Fitting a nanobody to the helices of a ferredoxin

A lone phenylalanine stands out on the helical face of the protein considered here, a ferredoxin. It is the only aromatic residue in a site otherwise made of acidic side chains, lysines, an alanine and a threonine. The binder is a nanobody, and each new design adds one or two mutations to the best one so far, the working design. All structures and binding effects here come from computation, and none from measurement.

The target sequence: MSHENYQSIIETLHECMSTCNHCYDACLKEDNVKMMAQCIRLDRECADICAYLEQALGRGTPFVPELAQVCADICEACGTECKKHDHDHCQKCAEVCFKCAEECKKLAS

The starting nanobody: QVQLQESGGGLVQPGGSLRLSCAASGTTSSSYGMGWYRQAPGKERELVASILLERFTDYAESVEGRFTISRDNVKNTLYLQMNSLKPEDTAMYYCRDFYYDSWGQGTQVTVSS

The predicted pose of the binder on its target:
């Protein structure tokens, strides 16, 4: 399995991790943090799984379909939750998470 | 690109029930997150309920315990079962797909004695 076969999704995973971490921090700075609690939780989950999958792909993991499916599910959940909030950081995060989920679904199949 | 069409609204007395439907057509396989919003005259549109992966549901505090969101993936249809309706529930109800950011045209629910 060639490392270069994953170049595009590794870049997407990295962007998603970075965007979710930024959204996580921005949500903690909102006046009504309690309203953002679900978004904060999912941002962390999404950033963590994207970072892990990026690293696992680089190491040639034998668990690509399984890990990609989990990543897709978490990214879909994070994107859906973030889409509920009108903040710029939430909307940008939702777009990136949905893109990442779509790429991960292709990888899992 | 998904097209959404709501139905099932109408006039009902307080304490009554209605079931709203939202038929989805077009691309359906990537549409895991959906929700119902409502907008009363002079008010901002508000999220009423959402569902993800057929198992993660969330409800506005004002409808919790009275409304139930569900989805039939075979029919590609989202439902909102509304029980114990109150005059405050009077609004235009909209279906939304979060992935495609698509909205239906709405169905009117009117609760009056």
């Amino acid at each position: 399995m060639s490392h270069e076969n994953y170049q595009s999704i590794i870049e997407t995973l990295h962007e998603c991790m970075s965007t979710c971490n930024h959204c996580y921090d921005a949500c903690l700075k909102e006046d009504n943090v309690k309203m953002m609690a679900q978004c904060i939780r999912l941002d962390r989950e999404c950033a963590d799984i994207c970072a892990y999958l990026e690293q696992a792909l680089g190491r040639g993991t034998p668990f690509v379909p399984e890990l990609a499916q989990v990543c897709a599910d978490i990214c879909e959940a994070c994107g859906t939750e973030c889409k509920k909030h009108d903040h710029d950081h939430c909307q940008k995060c939702a777009e990136v998470c949905f893109k990442c989920a779509e790429e991960c679904k292709k990888l899992a199949s | 690109q998904v097209q959404l069409q709501e139905s099932g609204g109408g006039l009902v007395q307080p304490g009554g029930s209605l079931r709203l439907s939202c038929a989805a057509s077009g691309t359906t396989s990537s549409s895991y997150g959906m929700g119902w919003y409502r907008q009363a005259p002079g008010k901002e549109r508000e999220l009423v309920a959402s569902i993800l992966l057929e198992r993660f549901t969330d409800y506005a505090e004002s409808v919790e315990g009275r409304f139930t969101i569900s989805r039939d993936n075979v029919k590609n249809t989202l439902y909102l079962q509304m029980n114990s309706l109150k005059p405050e529930d009077t609004a235009m109800y909209y279906c939304r797909d979060f992935y495609y950011d698509s909205w239906g045209q709405g169905t009117q629910v009117t609760v009056s004695s």

Residues are numbered sequentially along each chain, without an antibody numbering scheme. Both chains have an F98, and the target's is the phenylalanine just described.

At the start, the nanobody's CDR3 loop lays its own F98 across target T80, K83 and K84, rests Y99 on target F98, and pairs D101 with target K83. From CDR2, S50 and D58 engage target K84, as does framework L47, while L52 touches target A77. In CDR1, Y32 lies against target E76 and K105.

The first design carries R96W in CDR3, and its predicted affinity is lower. The binder's arginine sits close to target K83, a pairing of two positive charges that looks unfavorable. Yet with tryptophan there, the model cannot place the nanobody reliably. The large ring may fit poorly, or the arginine may help shape the loop.

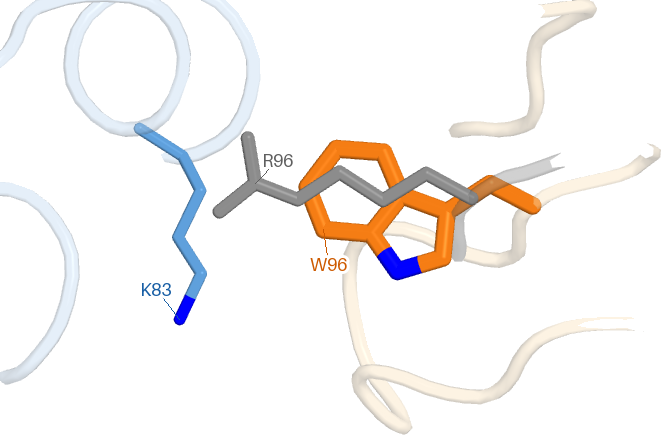
R96W beside target K83, with the old side chain in gray, the new one in orange and target residues in blue. Dashes in these pictures mark polar contacts in a single prediction; only those that persist from model to model count as bonds in the text.

With R96K+Y99F, the modelled interface deteriorates. Both mutations are conservative: lysine keeps the charge near target K83, and phenylalanine keeps the ring that lies on target F98, dropping only a hydroxyl. Even so, no dependable binding arrangement emerges, and the loss cannot be assigned to either one.

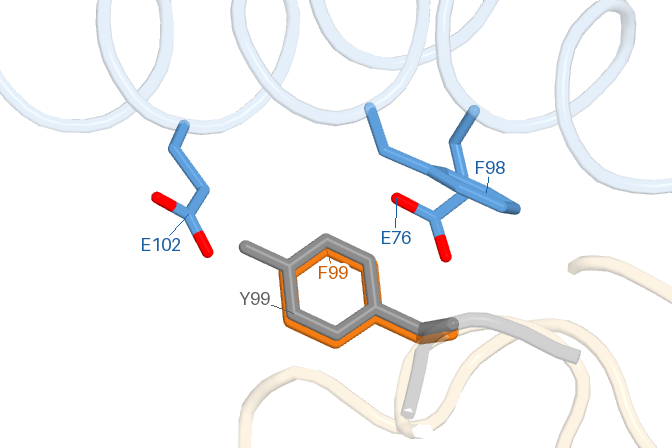
Y99F with target E76, F98 and E102.

L52I, in CDR2, makes the nanobody more likely to bind, by the model. Leucine touches target A77, whereas isoleucine reaches both A77 and T80. The two side chains are the same size, but isoleucine branches closer to the backbone, which probably suits the low surface formed by these small target residues. L52I enters the working design.

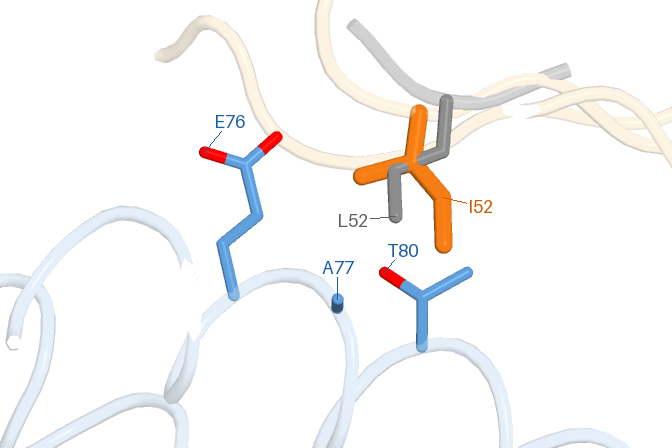
L52I with target E76, A77 and T80.

Predicted affinity is much lower for D101A. The binder's aspartate lies against target K83 and forms a salt bridge with it. Alanine has no charge to offer the lysine, and the model no longer settles on a complex. This single mutation suggests that the acid helps hold CDR3 in place.

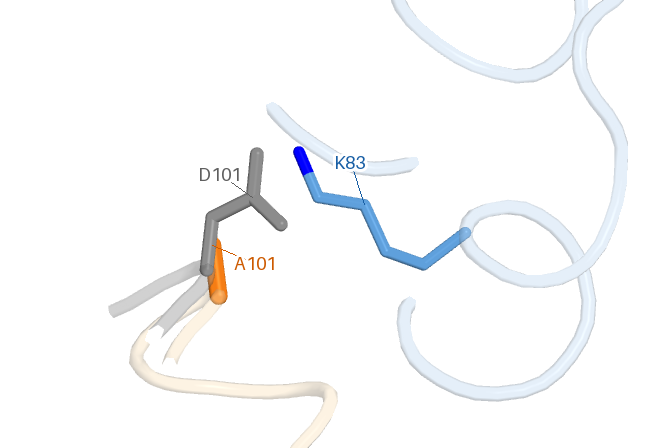
D101A next to target K83.

Y99N leaves the nanobody less likely to bind, by the model. Asparagine gives up the tyrosine's contact with target F98 and hydrogen bonds to target E76 and T80, and the whole nanobody shifts. Binder Y32 now touches target T80, Y37 bonds to the backbone of target K84, and S50 presses against that lysine, while binder L53 loses its contact with target D73. The new contacts apparently do not repay what is given up.

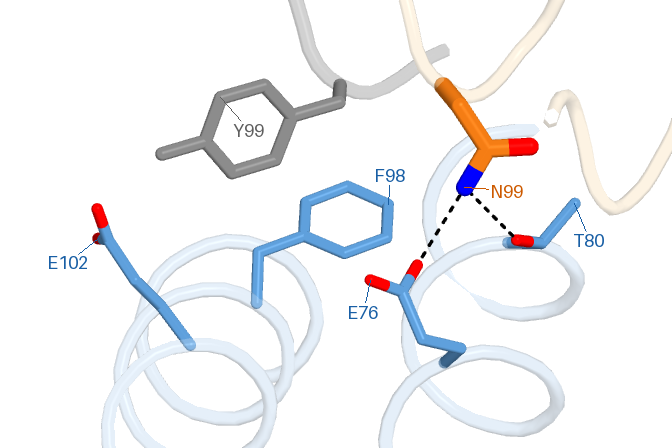
Y99N among target E76, T80, F98 and E102.

The modelled interface deteriorates sharply with S31T+F98N. In the working design, binder S31 hydrogen bonds to target K105, and binder F98 covers target T80, K83 and K84. Threonine retains a hydroxyl, but asparagine is a small, polar substitute for a broad ring, and the variant finds no convincing placement. Losing the ring is the likelier cause, though this pair does not separate the two.

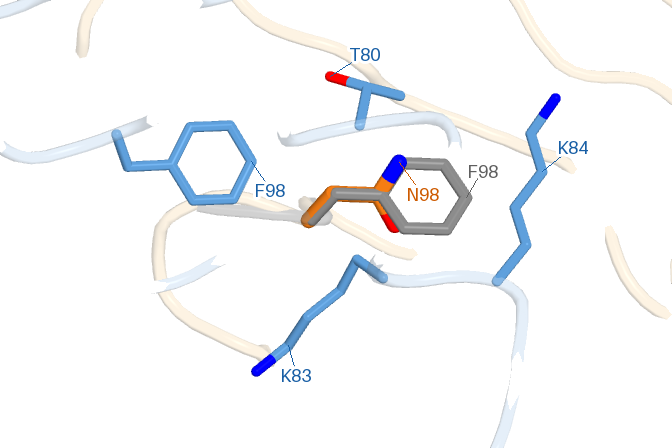
F98N laid onto the earlier design's pose, with target T80, K83, K84 and F98.

For I52L+Y100G, predicted affinity is far lower. Returning to leucine undoes the mutation that extended the contact from target A77 to T80, and binder Y100 has no consistent contact with the target to lose. Still, the complex becomes uncertain. This variant differs from the starting nanobody only by Y100G, so the tyrosine may support CDR3 from within, or glycine may leave the loop too flexible.

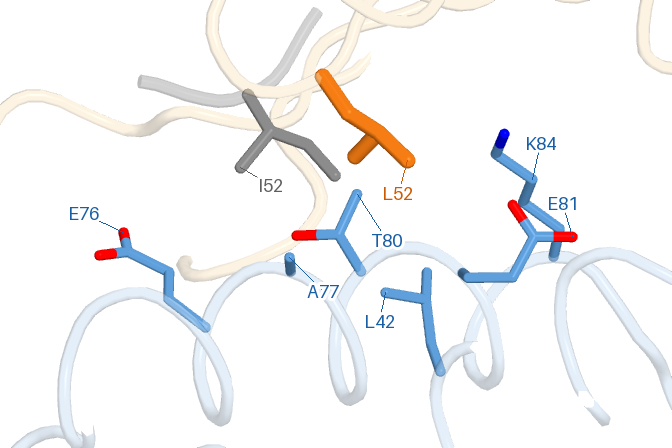
I52L with nearby target residues, including A77, T80 and E81.

S31N+L53F is less likely to bind, by the model. Asparagine still touches target K105 but lacks the serine's hydrogen bond. In CDR2, phenylalanine keeps the leucine's contact with target D73 and adds one with E76. A plausible reading is that a ring against two acidic residues is poor compensation for a hydrogen bond, although neither mutation is tested alone.

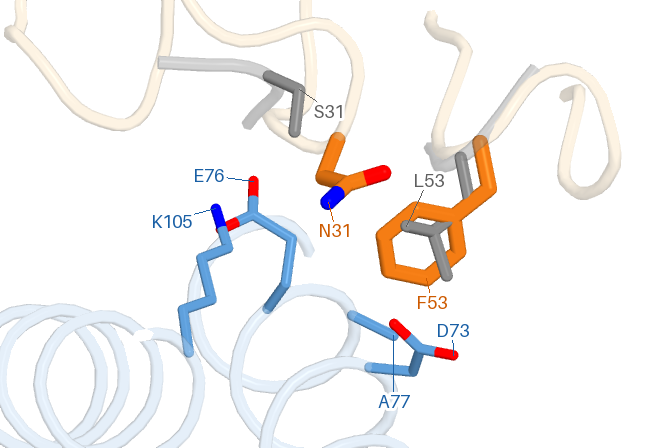
S31N and L53F with target D73, E76, A77 and K105.

With Y99L, the modelled interface deteriorates badly. Leucine might seem a reasonable hydrophobic partner for target F98, where the tyrosine rests, but the model offers no trustworthy complex. That ring is flanked by target E76 and E102, so a purely greasy side chain may be a poor match for the neighborhood.

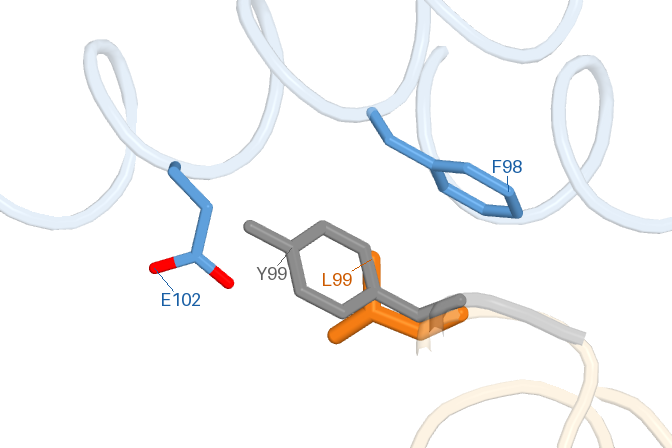
Y99L near target F98 and E102.

I52F gives a much lower predicted affinity. Isoleucine fits against target A77 and T80, and with phenylalanine in its place the nanobody has no well-defined position. Leucine, isoleucine and phenylalanine are all hydrophobic, so the differences among them probably come down to size and shape, with too little room here for a ring.

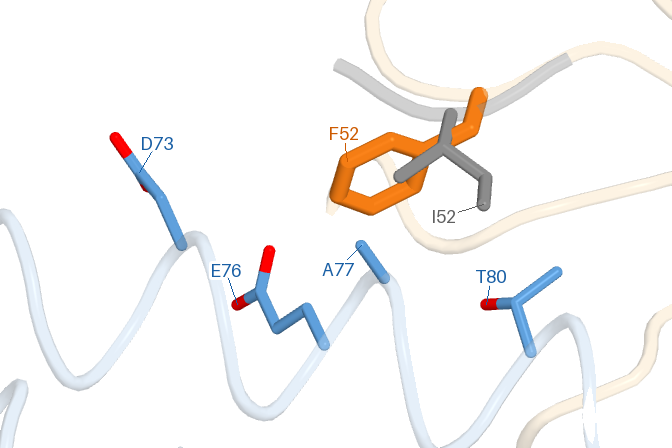
I52F with target D73, E76, A77 and T80.

By the model, Y99S is far less likely to bind. Serine keeps a hydroxyl but has none of the reach that brings tyrosine to target F98, and the placement becomes unreliable. It may be too short even for the alternative hydrogen bonds that asparagine makes. Polarity alone does not seem to satisfy this position.

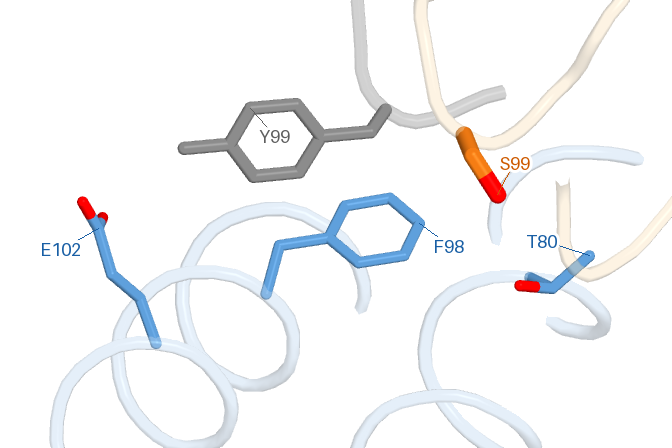
Y99S with target T80, F98 and E102.

Predicted affinity is far lower with F98D. An acid beside target K83 and K84 sounds attractive, but no credible complex results. The binder's phenylalanine lies across those lysines and T80, and a lysine offers a long hydrocarbon stem as well as a charged tip. This spot appears to need a broad nonpolar surface more than another negative charge.

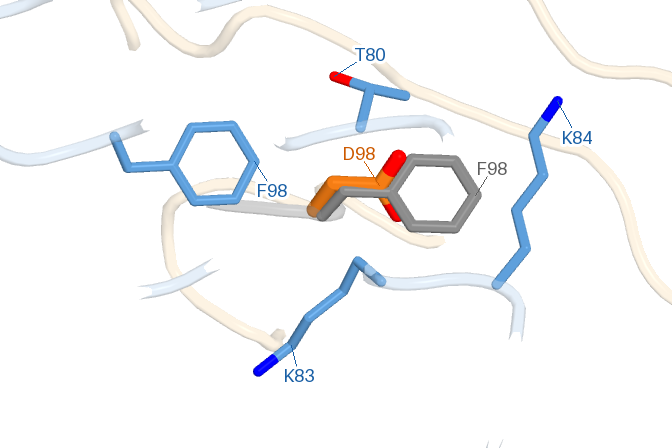
F98D laid onto the earlier design's pose, with target T80, K83, K84 and F98.

The modelled interface deteriorates with S50I. The CDR2 serine hydrogen bonds to target K84, whereas isoleucine simply leans on K84 and T80. The salt bridge from binder D58 to K84 disappears too. One mutation thus removes both polar partners of the lysine's tip, which likely outweighs the added hydrophobic contact.

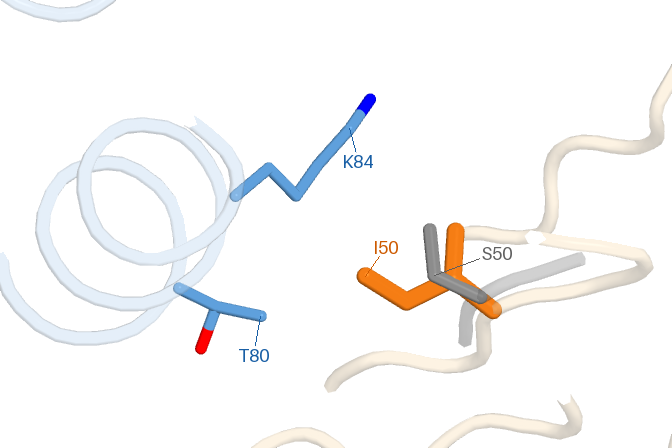
S50I beside target T80 and K84.

L53F+Y99R leaves predicted affinity about unchanged. Phenylalanine at 53 spreads from target D73 to E76 and A77. Arginine keeps a contact with target F98 and forms salt bridges with E76 and E102, though it also approaches the positive K105. Binder S50 and I52 gain contacts with target K84 and E81 respectively, but the salt bridge between binder D101 and target K83 is lost. Gains and losses seem to cancel, and neither mutation is kept.

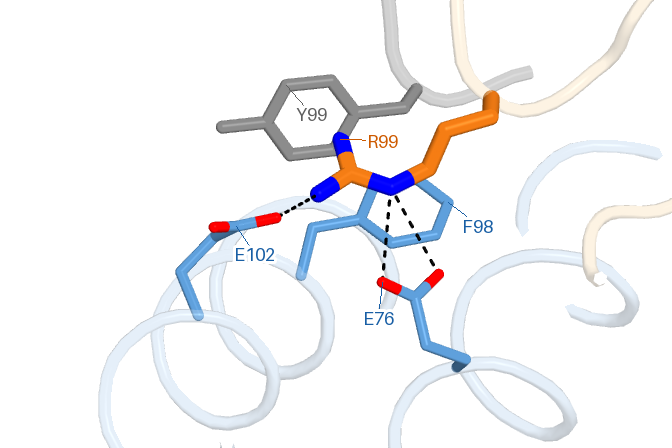
Y99R with target E76, F98 and E102.

With Y32H+E54G, the nanobody is far more likely to bind, by the model. Binder Y32 lies against target E76 and K105 and hydrogen bonds to E102, while the smaller histidine only grazes E76 and K105. Position 54 has no consistent target contact as either glutamate or glycine. The contacts do not explain the gain. Less crowding in CDR1 could help, as could removing an acid or freeing the backbone in CDR2, but neither mutation can claim the credit. Both join the working design.

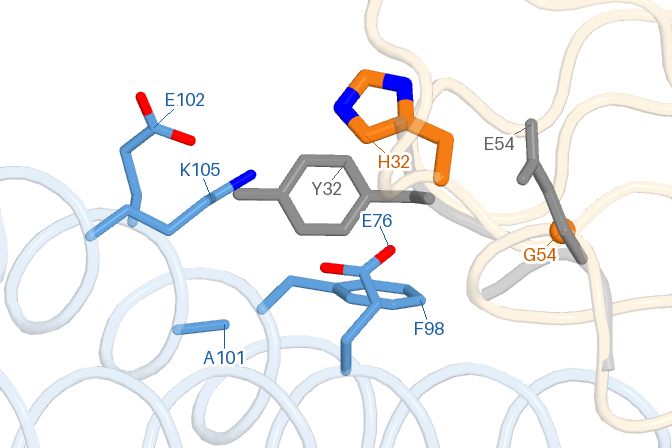
Y32H and E54G with target residues including E76, E102 and K105.

The modelled interface improves with Y99E. Glutamate preserves the tyrosine's contact with target F98 and also touches E102, while binder S31 gains a contact with target E76. The charges look unhelpful: the new acid sits near target E76 and E102, and binder R96 comes close to target K83 again. Perhaps glutamate has the length to reach the ring while letting CDR1 settle closer, but the contacts explain this result only in part. Y99E is carried forward.

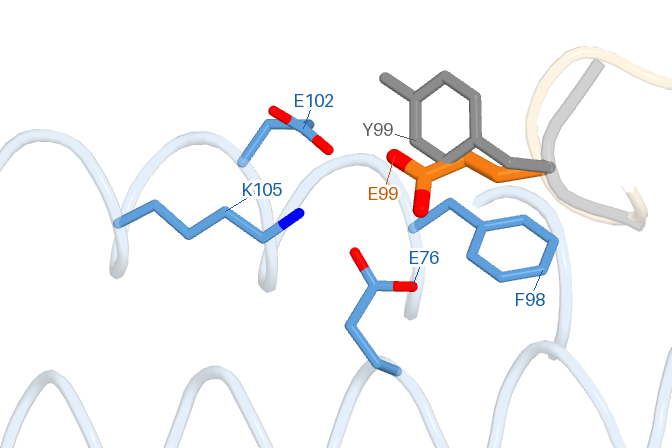
Y99E among target E76, F98, E102 and K105.

G33N+F98Q has a much lower predicted affinity. Binder G33 only brushes target E76 and T80, and asparagine adds a side chain where there may be little space. Glutamine removes the ring that covers target T80, K83 and K84. The model cannot place this variant with confidence. Either mutation could contribute, though the result agrees with the other polar replacements of binder F98.

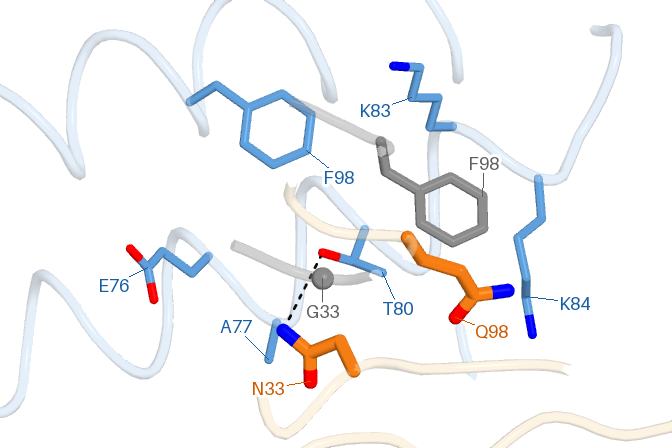
G33N and F98Q with target residues including E76, T80, K83 and K84.

The best design overall is the starting nanobody with Y32H+L52I+E54G+Y99E. By the model it is far more likely to bind than the start, and its interface is predicted with confidence. In this complex, binder H32 hydrogen bonds to target E102.

Its sequence: QVQLQESGGGLVQPGGSLRLSCAASGTTSSSHGMGWYRQAPGKERELVASIILGRFTDYAESVEGRFTISRDNVKNTLYLQMNSLKPEDTAMYYCRDFEYDSWGQGTQVTVSS

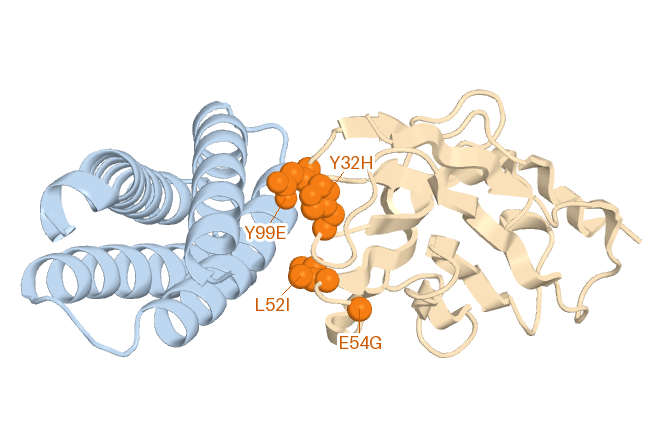
The whole final complex, with the target in pale blue, the binder in pale orange and the side chains that differ from the start as orange spheres.

The predictions favor a binder that attends closely to target K83 and K84. That means a phenylalanine at binder position 98 to cover them and T80, an aspartate at 101 to pair with K83, and a serine at 50 working with D58 at the tip of K84. Against target A77 and T80, isoleucine at 52 does better than leucine, and a ring does much worse. Serine at 31 supplies a hydrogen bond to target K105, and histidine at 32 with glycine at 54 is favored as a pair.

At binder position 99, the better options are long enough to reach target F98 and have a polar end. Glutamate is preferred, although it is tested only alongside H32 and G54. The predictions argue against leucine or short polar residues there, polar replacements at 98, and a hydrophobic residue at 50. They also favor leaving binder R96 and Y100 alone, even though one sits near a like charge and the other has no steady hold on the target.